# Reading a nanobody interface, one mutant at a time

A glutamate sits on a helix of an ABM domain-containing protein from Actinomycetes, a negative charge among mostly nonpolar neighbors. That protein is our target, and the site combines helical surface with a few strand residues. Every structure and outcome here is computed, and none has been tested at the bench.

Target sequence: MPDQGVTFINVIEVAAADVDAFVDQWRERAALMRTAPGFRDVRLHRALLPDTRFQLINVAHWDSAEACEAAGLNPTVVASVDQARRVATANPALYEVVAEFP

Starting nanobody (VHH): QVQLQESGGGLVQAGGSLRLSCAASGRTFKFDAMGWYRQAPGKERELVATIKRDGTPIYADSVRGRFTIARDNAKNTVYLQMNSLNPEDTAVYYCNAVVFNRARFEFIQYWGQGTQVTVSS

Predicted starting complex, target first:
């Protein structure tokens, strides 16, 4: 069944003091991404402790790699990501599920 | 090294037309998107139009129906035909090109130096 799609995971290094501002800016970008063809859902995860190196992890699900890439090409999204990289280091990639246990 | 060079700007009367061109030089790429942004004094740079490799355009609402974007993928060149110009179109127009780096999952932007478009009433 090809309904698994792909998982986008971005592991984000940002100072704990900047997390709230980053999340606010992220909401604007997510509003655009959620209207893109092939979007399924997204969750932005915040570290529970302030000394955790990666303060944010973005997990999103898309119908395909091509859909995720096309959505990222939206010029407003590109500009938003460029702005975000001024205060954070991003580590984005696409993944597939290779094992799961219900 | 990629460089983008704009041409075709200038002074034009309201209601007139201009055609902007932007050619990429240096390393040969297949740009995933090319486009035009503009910035008027005291304002932030804003999208005018962009066009994907497959020819799909996106226009800002303020220019839809008046401006036409086109690209020549073989020449790495993007064009903006601007018709029915009005004084509010006065700005520096910047060429933009985007490459997707799949290994890093990054959208890399390149910018031109800008060309002035002035529309007099």
């Amino acid at each position: 069944m090809p309904d698994q799609g792909v998982t986008f995971i971005n592991v984000i290094e940002v100072a704990a003091a900047d997390v709230d501002a980053f999340v606010d800016q992220w909401r604007e970008r997510a509003a655009l991404m959620r209207t893109a063809p092939g979007f399924r859902d997204v969750r932005l995860h915040r570290a529970l402790l302030p000394d955790t190196r990666f303060q944010l992890i973005n997990v999103a699900h898309w119908d395909s790699a091509e859909a995720c890439e096309a959505a990222g090409l939206n010029p407003t999204v590109v500009a938003s990501v460029d702005q975000a990289r001024r205060v954070a280091t991003a580590n984005p990639a696409l993944y597939e599920v290779v094992a799961e246990f219900p | 090294q990629v460089q983008l060079q704009e041409s075709g700007g200038g002074l034009v009367q309201a209601g007139g037309s201009l055609r902007l061109s932007c050619a990429a030089s240096g390393r040969t790429f297949k740009f995933d998107a090319m486009g035009w942004y503009r910035q008027a004094p005291g304002k932030e740079r804003e999208l005018v139009a962009t066009i994907k490799r497959d020819g799909t355009p996106i226009y800002a609402d303020s220019v839809r129906g008046r401006f036409t974007i086109a690209r020549d993928n073989a020449k790495n060149t993007v064009y903006l035909q601007m018709n029915s110009l009005n004084p509010e179109d006065t700005a520096v127009y910047y060429c933009n090109a985007v490459v997707f780096n799949r290994a890093r999952f990054e959208f890399i932007q390149y910018w031109g130096q800008g060309t002035q478009v002035t529309v007099s009433s």

Numbering runs sequentially along each chain rather than by an antibody scheme. At the outset, the binder's D32, A33, K52 and V98 gather around the target's L73, while its L47 and T50 meet the target's P75. In the binder's CDR3 loop, F105 and F107 each cover several target residues, and R102 and E106 form salt bridges with the target's E69 and R85, respectively.

All mutations are in the binder. Each mutant is built from, and compared with, the best design so far, which we call the incumbent.

## Mutant 1

What happens with two conservative mutations, D32N/R104K?

Prediction: Computed binding goes down, and the starting design stays. In CDR1, D32 rests against the target's L73, while R104 in CDR3 only grazes the target's P92. Asparagine keeps the size and lysine keeps the charge, yet the mutant cannot be placed reliably on the target. We cannot tell which change matters.

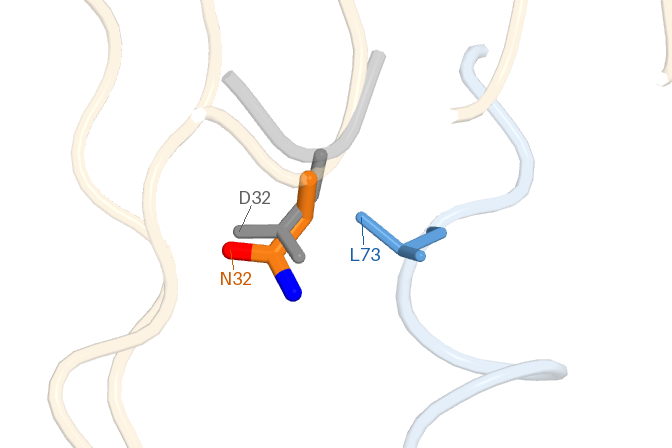
D32N beside the target's L73, with the old side chain in gray, the new one in orange and the target in blue. The close-ups each come from a single predicted structure, whose polar contacts are dashed; some don't hold up in repeat predictions, and the text doesn't count them.

## Mutant 2

How does the more hydrophobic D32W/T50A/R104I fare?

Prediction: It is computed to be strongly unfavorable. A bulky ring replaces the aspartate beside the target's L73, CDR2 loses part of the side chain touching the target's P75, and position 104 loses its charge. No dependable binding arrangement emerges, so crowding and lost packing are only possible explanations.

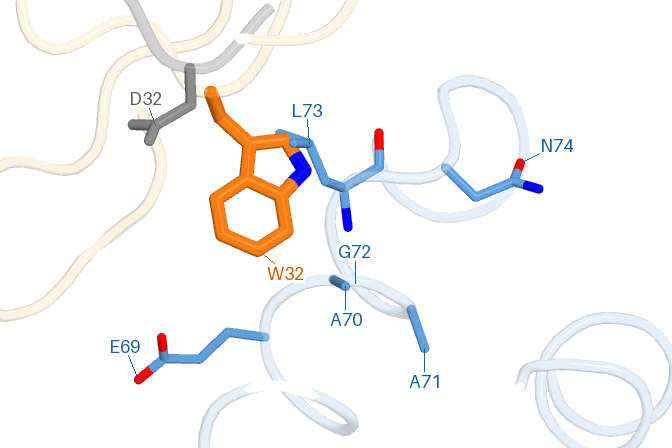
D32W overlaid on the earlier design's pose, with target residues E69 through N74.

## Mutant 3

What do you expect from D32T/F100L/F105V?

Prediction: The modelled interaction gets much weaker. In the incumbent's CDR3, F100 lies against the target's E69, and F105 spans the target's F8, C68, E69, P92 and L94. The mutant's contacts are uncertain. Valine is probably too short to reach across both helix and strands, although the other two mutations may contribute.

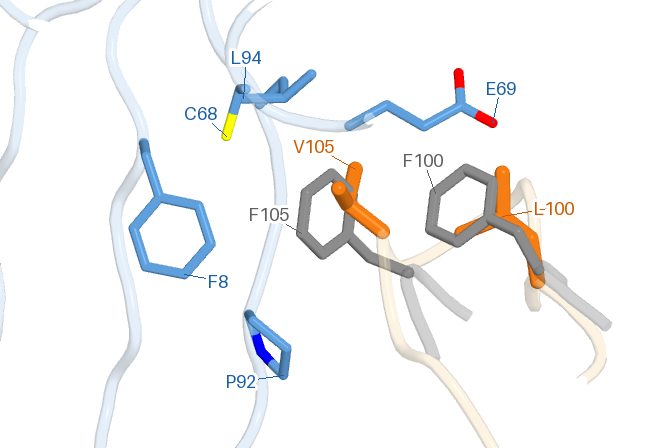
F105V and F100L with the target's F8, C68, E69, P92 and L94.

## Mutant 4

What does F31L, in CDR1, do on its own?

Prediction: Computed binding goes up, and this mutant becomes the incumbent. Neither phenylalanine nor leucine keeps a consistent contact with the target here, but elsewhere the binder's I58 now meets the target's P75. The smaller side chain may let the loops settle differently, an indirect effect that we can only infer.

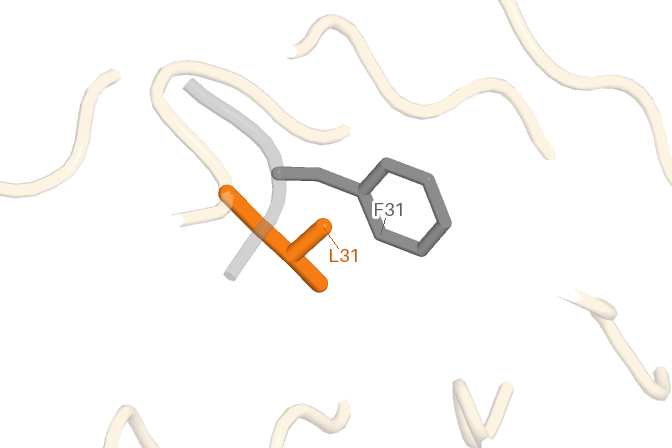
F31L, with no target residue close enough to be drawn.

## Mutant 5

And what about D32I, one position along?

Prediction: Computed binding goes down sharply. D32 touches the target's L73, so a hydrophobic isoleucine might seem a natural partner, but the mutant has no well-defined position on the target. This time the loss belongs to one mutation. Perhaps the short, charged aspartate supports the loop's shape in a way its target contact does not reveal.

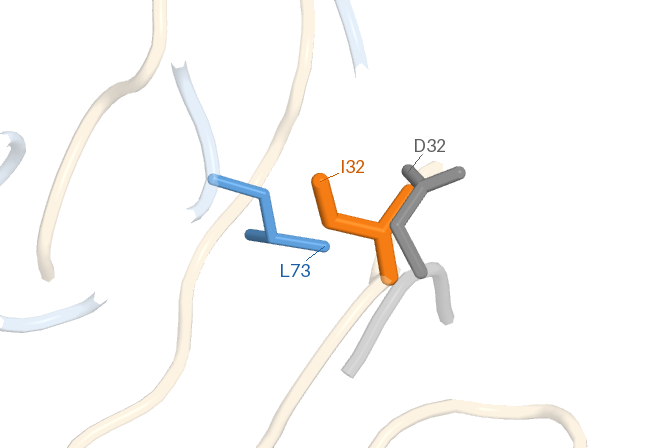
D32I next to the target's L73.

## Mutant 6

Which way does F29P/F105W/E106V move the interaction?

Prediction: The modelled interaction gets stronger, and all three mutations are carried forward. The incumbent's F105 contacts the target's F8, C68, P92 and L94, and W105 keeps these while also reaching E69. Position 29 has no lasting target contact before or after.

There are apparent costs. V106 gives up the salt bridge to the target's R85, the binder's L47 leaves the target's P75, and its D32 now lies near the like charge of the target's E69. The broader tryptophan ring plausibly outweighs these, but no mutant isolates its share.

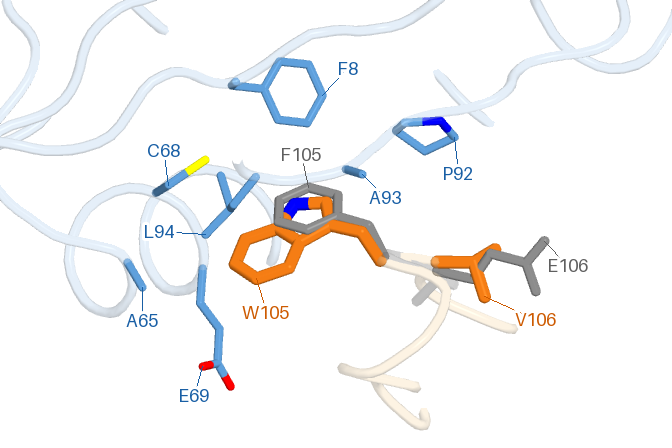
F105W and E106V with target residues including F8, C68, E69, P92 and L94.

## Mutant 7

What if F100K/R102G moves a positive charge along CDR3?

Prediction: The pair is computed to be highly unfavorable. Both original residues engage the target's E69, F100 through packing and R102 through a salt bridge. Lysine could in principle supply the charge, but no trustworthy complex shows it doing so. The glutamate may be best served by a ring and an arginine together.

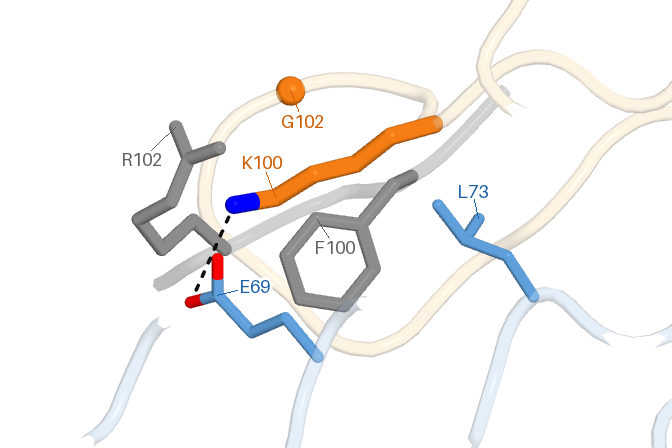
F100K and R102G with the target's E69 and L73.

## Mutant 8

How does the binder respond to D32E/F107L?

Prediction: Computed binding goes down steeply. F107 lies across the target's E69, G72, L73 and V78, where the glycine's lack of a side chain leaves room for a flat ring. Leucine may fit that surface poorly, while the longer E32 retains a negative charge that could repel the target's E69. With the mutant's placement unresolved, both ideas remain inferences.

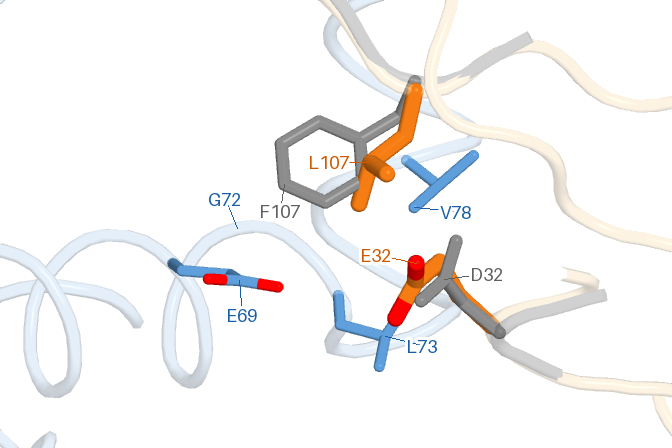
F107L and D32E superimposed on the earlier design's pose, with the target's E69, G72, L73 and V78.

## Mutant 9

What follows when D32G/F100L/F107W shrinks two side chains and enlarges a third?

Prediction: The modelled interaction becomes far weaker. The mutations remove the aspartate beside the target's L73 and the ring against its E69, and the new contacts cannot be established. Tryptophan may be too large for the surface around the target's G72, but in this company it cannot be judged separately.

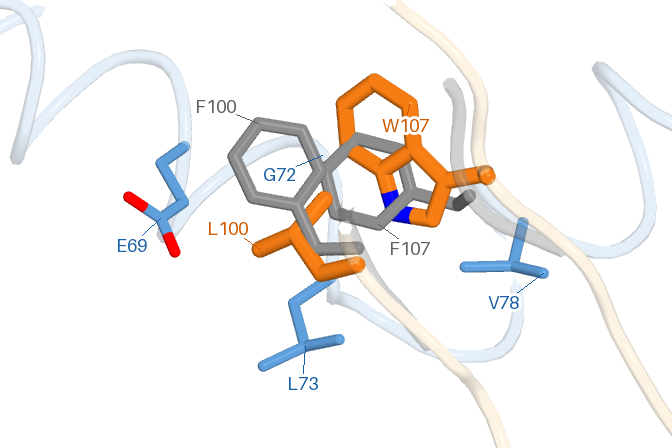
F107W and F100L laid onto the earlier design's pose, with the target's E69, G72, L73 and V78.

## Mutant 10

What is your guess for K30R/F107Y?

Prediction: It is computed to be favorable, and both mutations join the incumbent. Y107 preserves the ring's contacts with the target's E69, G72, L73 and V78, and adds a hydrogen bond to the backbone of E69. Position 30 has no stable contact in either form, so tyrosine is the likelier contributor, though it is not tested alone. Nearby, the binder's V106 now leans on the target's R85, and its R104 comes close to that same positive charge.

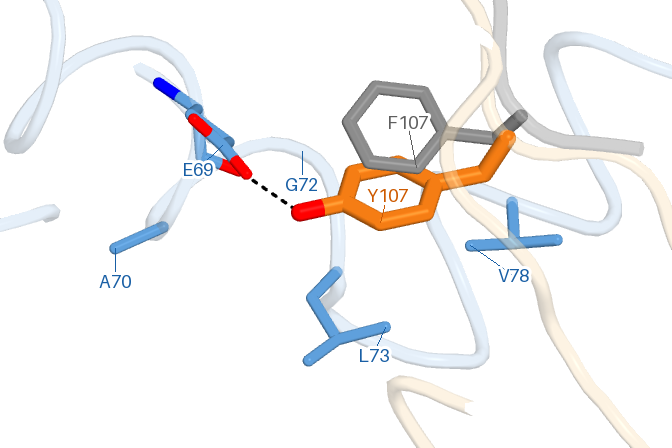
F107Y with the target's E69, A70, G72, L73 and V78.

## Mutant 11

Where does R104Y/Y107F/I108A take us?

Prediction: Computed binding goes down by a wide margin. F107 keeps the packing but loses the backbone hydrogen bond. Y104 only brushes the target's P92, and A108 lacks even the faint touch I108 has with the target's R85. The binder also loses R102's salt bridge to the target's E69 and V106's contact with R85, suggesting a disturbance that spreads along CDR3.

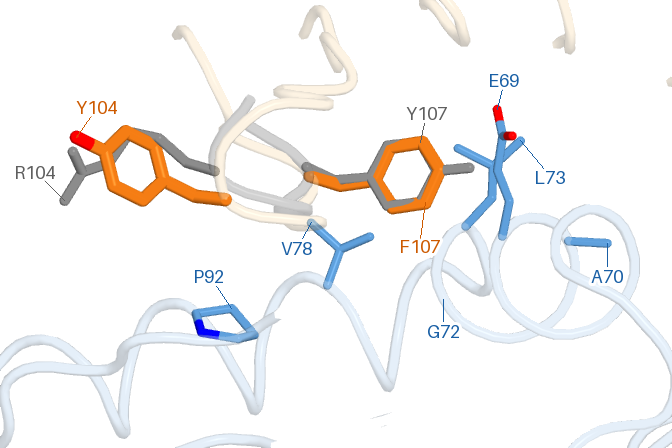
Y107F and R104Y with target residues including E69, G72, L73, V78 and P92.

## Mutant 12

What does R102H/V106E/Q109W do to the interface?

Prediction: The modelled interaction gets much weaker. Histidine is shorter than arginine and usually neutral, so it is unlikely to maintain the salt bridge to the target's E69. Tryptophan adds bulk where Q109 meets the target's V78. Glutamate at 106 pairs with the target's R85 in the starting design, but this complex is too uncertain to show whether that pairing returns.

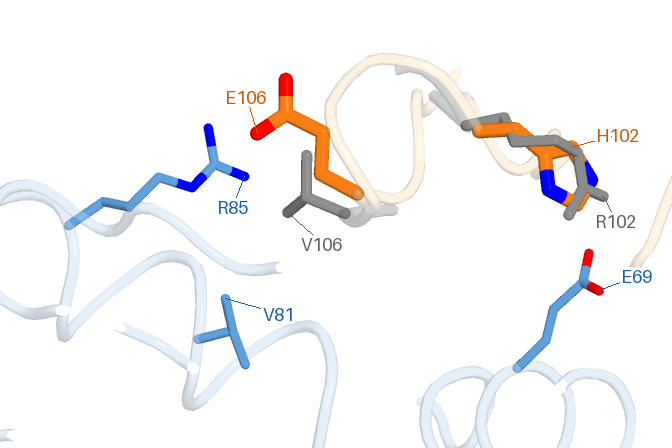
R102H and V106E with the target's E69, V81 and R85.

## Mutant 13

Suppose R104M/Y107R removes one arginine and introduces another: what then?

Prediction: The exchange is computed to be very unfavorable. Methionine removes a positive charge near the target's R85, and R107 might seem suited to the target's E69, yet no clear binding mode appears. Y107 offers ring packing and a bond to that glutamate's backbone, which a flexible, charged side chain probably cannot reproduce together.

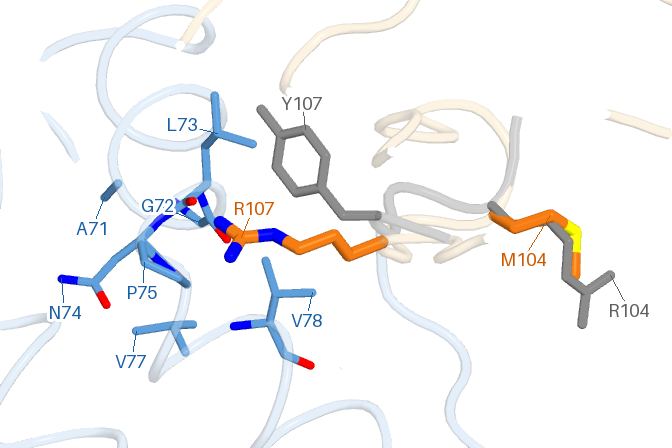
Y107R and R104M overlaid on the earlier design's pose, with target residues including G72, L73, P75 and V78.

## Mutant 14

How about Y107I/I108W, which shifts the aromatic side chain by one position?

Prediction: Computed binding goes far down. Y107 sits directly on the target, whereas I108 merely skims its R85. Isoleucine has neither the ring nor the hydroxyl of tyrosine, and a ring next door probably points elsewhere, although the mutant's geometry is too doubtful to confirm this.

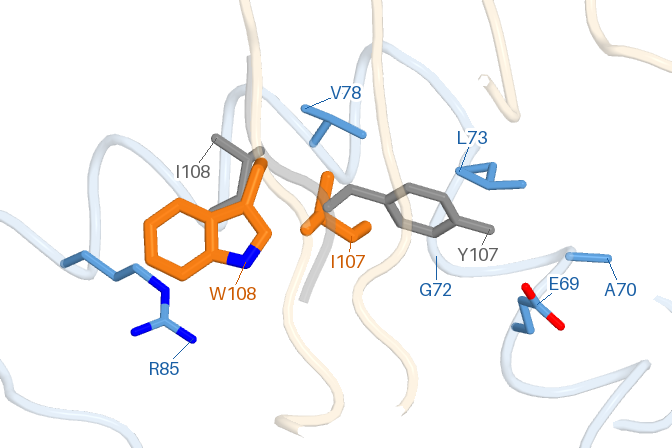
Y107I and I108W with target residues including E69, G72, L73, V78 and R85.

## Mutant 15

What should R104G do by itself?

Prediction: The modelled interaction weakens greatly. R104 lies near the target's R85, so removing it might be expected to relieve repulsion. Instead, the binder no longer has a reliable placement. The contacts do not explain this result, and arginine may have some structural role within the binder.

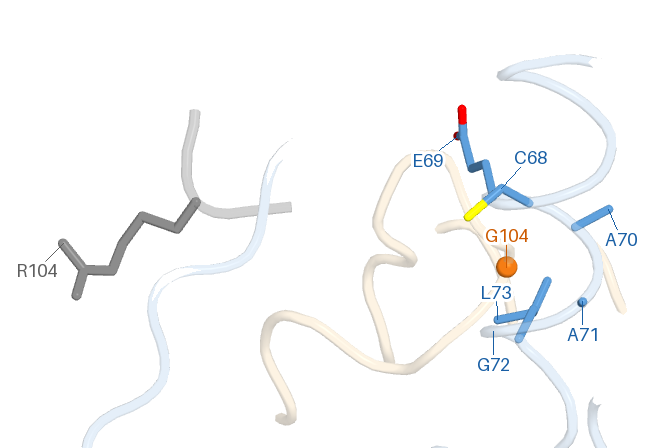
R104G superimposed on the earlier design's pose, with target residues C68 through L73.

## Mutant 16

What comes of D32G/Y107L?

Prediction: It is computed to be markedly unfavorable. Both original side chains touch the target's L73, one from CDR1 and one from CDR3. Glycine removes the first, and leucine cannot supply the second's hydrogen-bonding hydroxyl. The new contacts are unresolved, and either loss could be responsible.

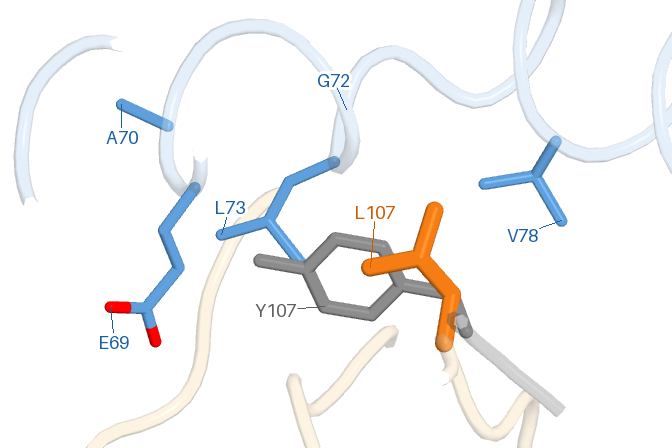
Y107L with the target's E69, A70, G72, L73 and V78.

## Mutant 17

How would you call V98I/R104G/Y107T?

Prediction: Computed binding goes down heavily. Isoleucine adds bulk where V98 meets the target's L73 and V78, and threonine offers a hydroxyl without tyrosine's reach or flat face. No convincing complex forms in the prediction, but R104G alone does as much, so we learn little about the other two mutations.

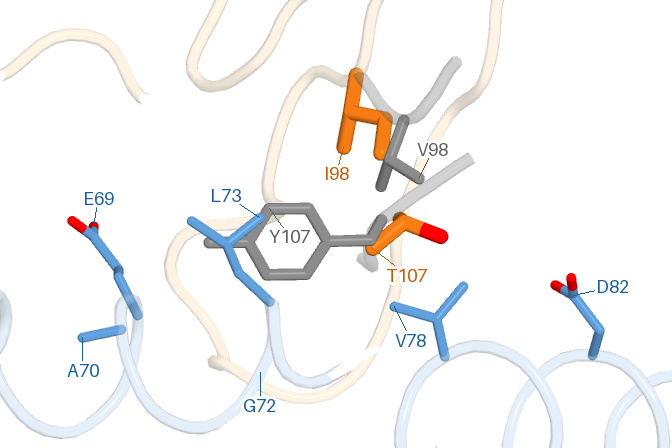
Y107T and V98I with target residues including E69, G72, L73, V78 and D82.

## Mutant 18

What is the effect of A33S/T50R/R104S, one mutation in each CDR?

Prediction: The modelled interaction gets far weaker. In the incumbent, A33 is only just in touch with the target's L73, T50 rests on its P75, and R104 is near its R85. A long, charged arginine may suit the proline poorly, but losing R104 is also a plausible cause. The mutant's position is too uncertain to decide.

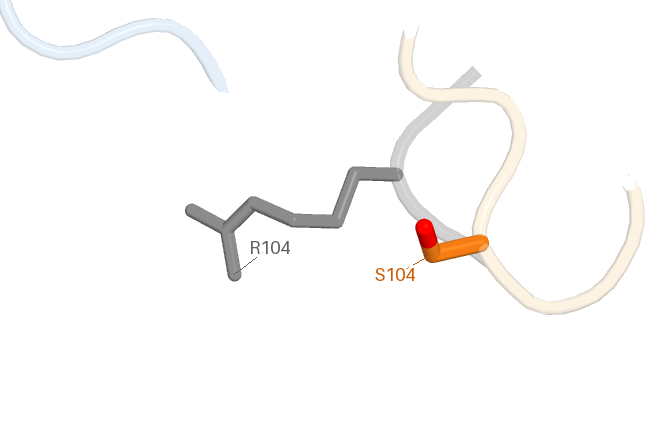
R104S laid onto the earlier design's pose, with no target residue near enough to be drawn.

## What does this target want from a binder?

The best design overall is mutant 10, which carries F29P/K30R/F31L/F105W/E106V/F107Y. Its computed binding is far above that of the starting design, and its interface is predicted with confidence.

Final sequence: QVQLQESGGGLVQAGGSLRLSCAASGRTPRLDAMGWYRQAPGKERELVATIKRDGTPIYADSVRGRFTIARDNAKNTVYLQMNSLNPEDTAVYYCNAVVFNRARWVYIQYWGQGTQVTVSS

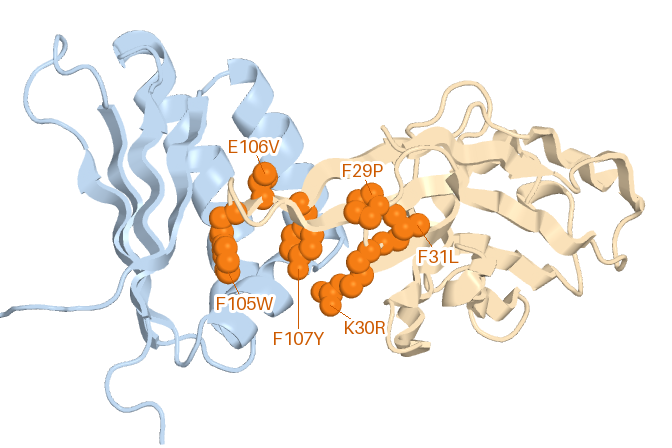
The whole final complex, with the target in pale blue, the binder in pale orange and the side chains that differ from the start as orange spheres.

The predictions favor two aromatic side chains in CDR3. At 105, a broad tryptophan spans the target's F8, C68, E69, P92 and L94. At 107, tyrosine covers the target's G72, L73 and V78 and hydrogen-bonds to the backbone of E69. That glutamate also receives a ring from the binder's F100 and a salt bridge from its R102.

Around this core, the binder's D32, K52 and V98 meet the target's L73, and its uncharged L47, T50 and I58 meet P75. Its V106 and Q109 touch the target's R85 and V78, respectively, and the best design manages without a salt bridge to R85. Leucine is favored over phenylalanine at binder position 31 despite making no steady contact.

The predictions argue for keeping the binder's D32 and R104, even though each sits near a like charge, since a single substitution at either sharply lowers computed binding. They also disfavor nonaromatic residues at 100, 105 and 107 and the loss of arginine at 102, though that evidence comes entirely from combined mutations.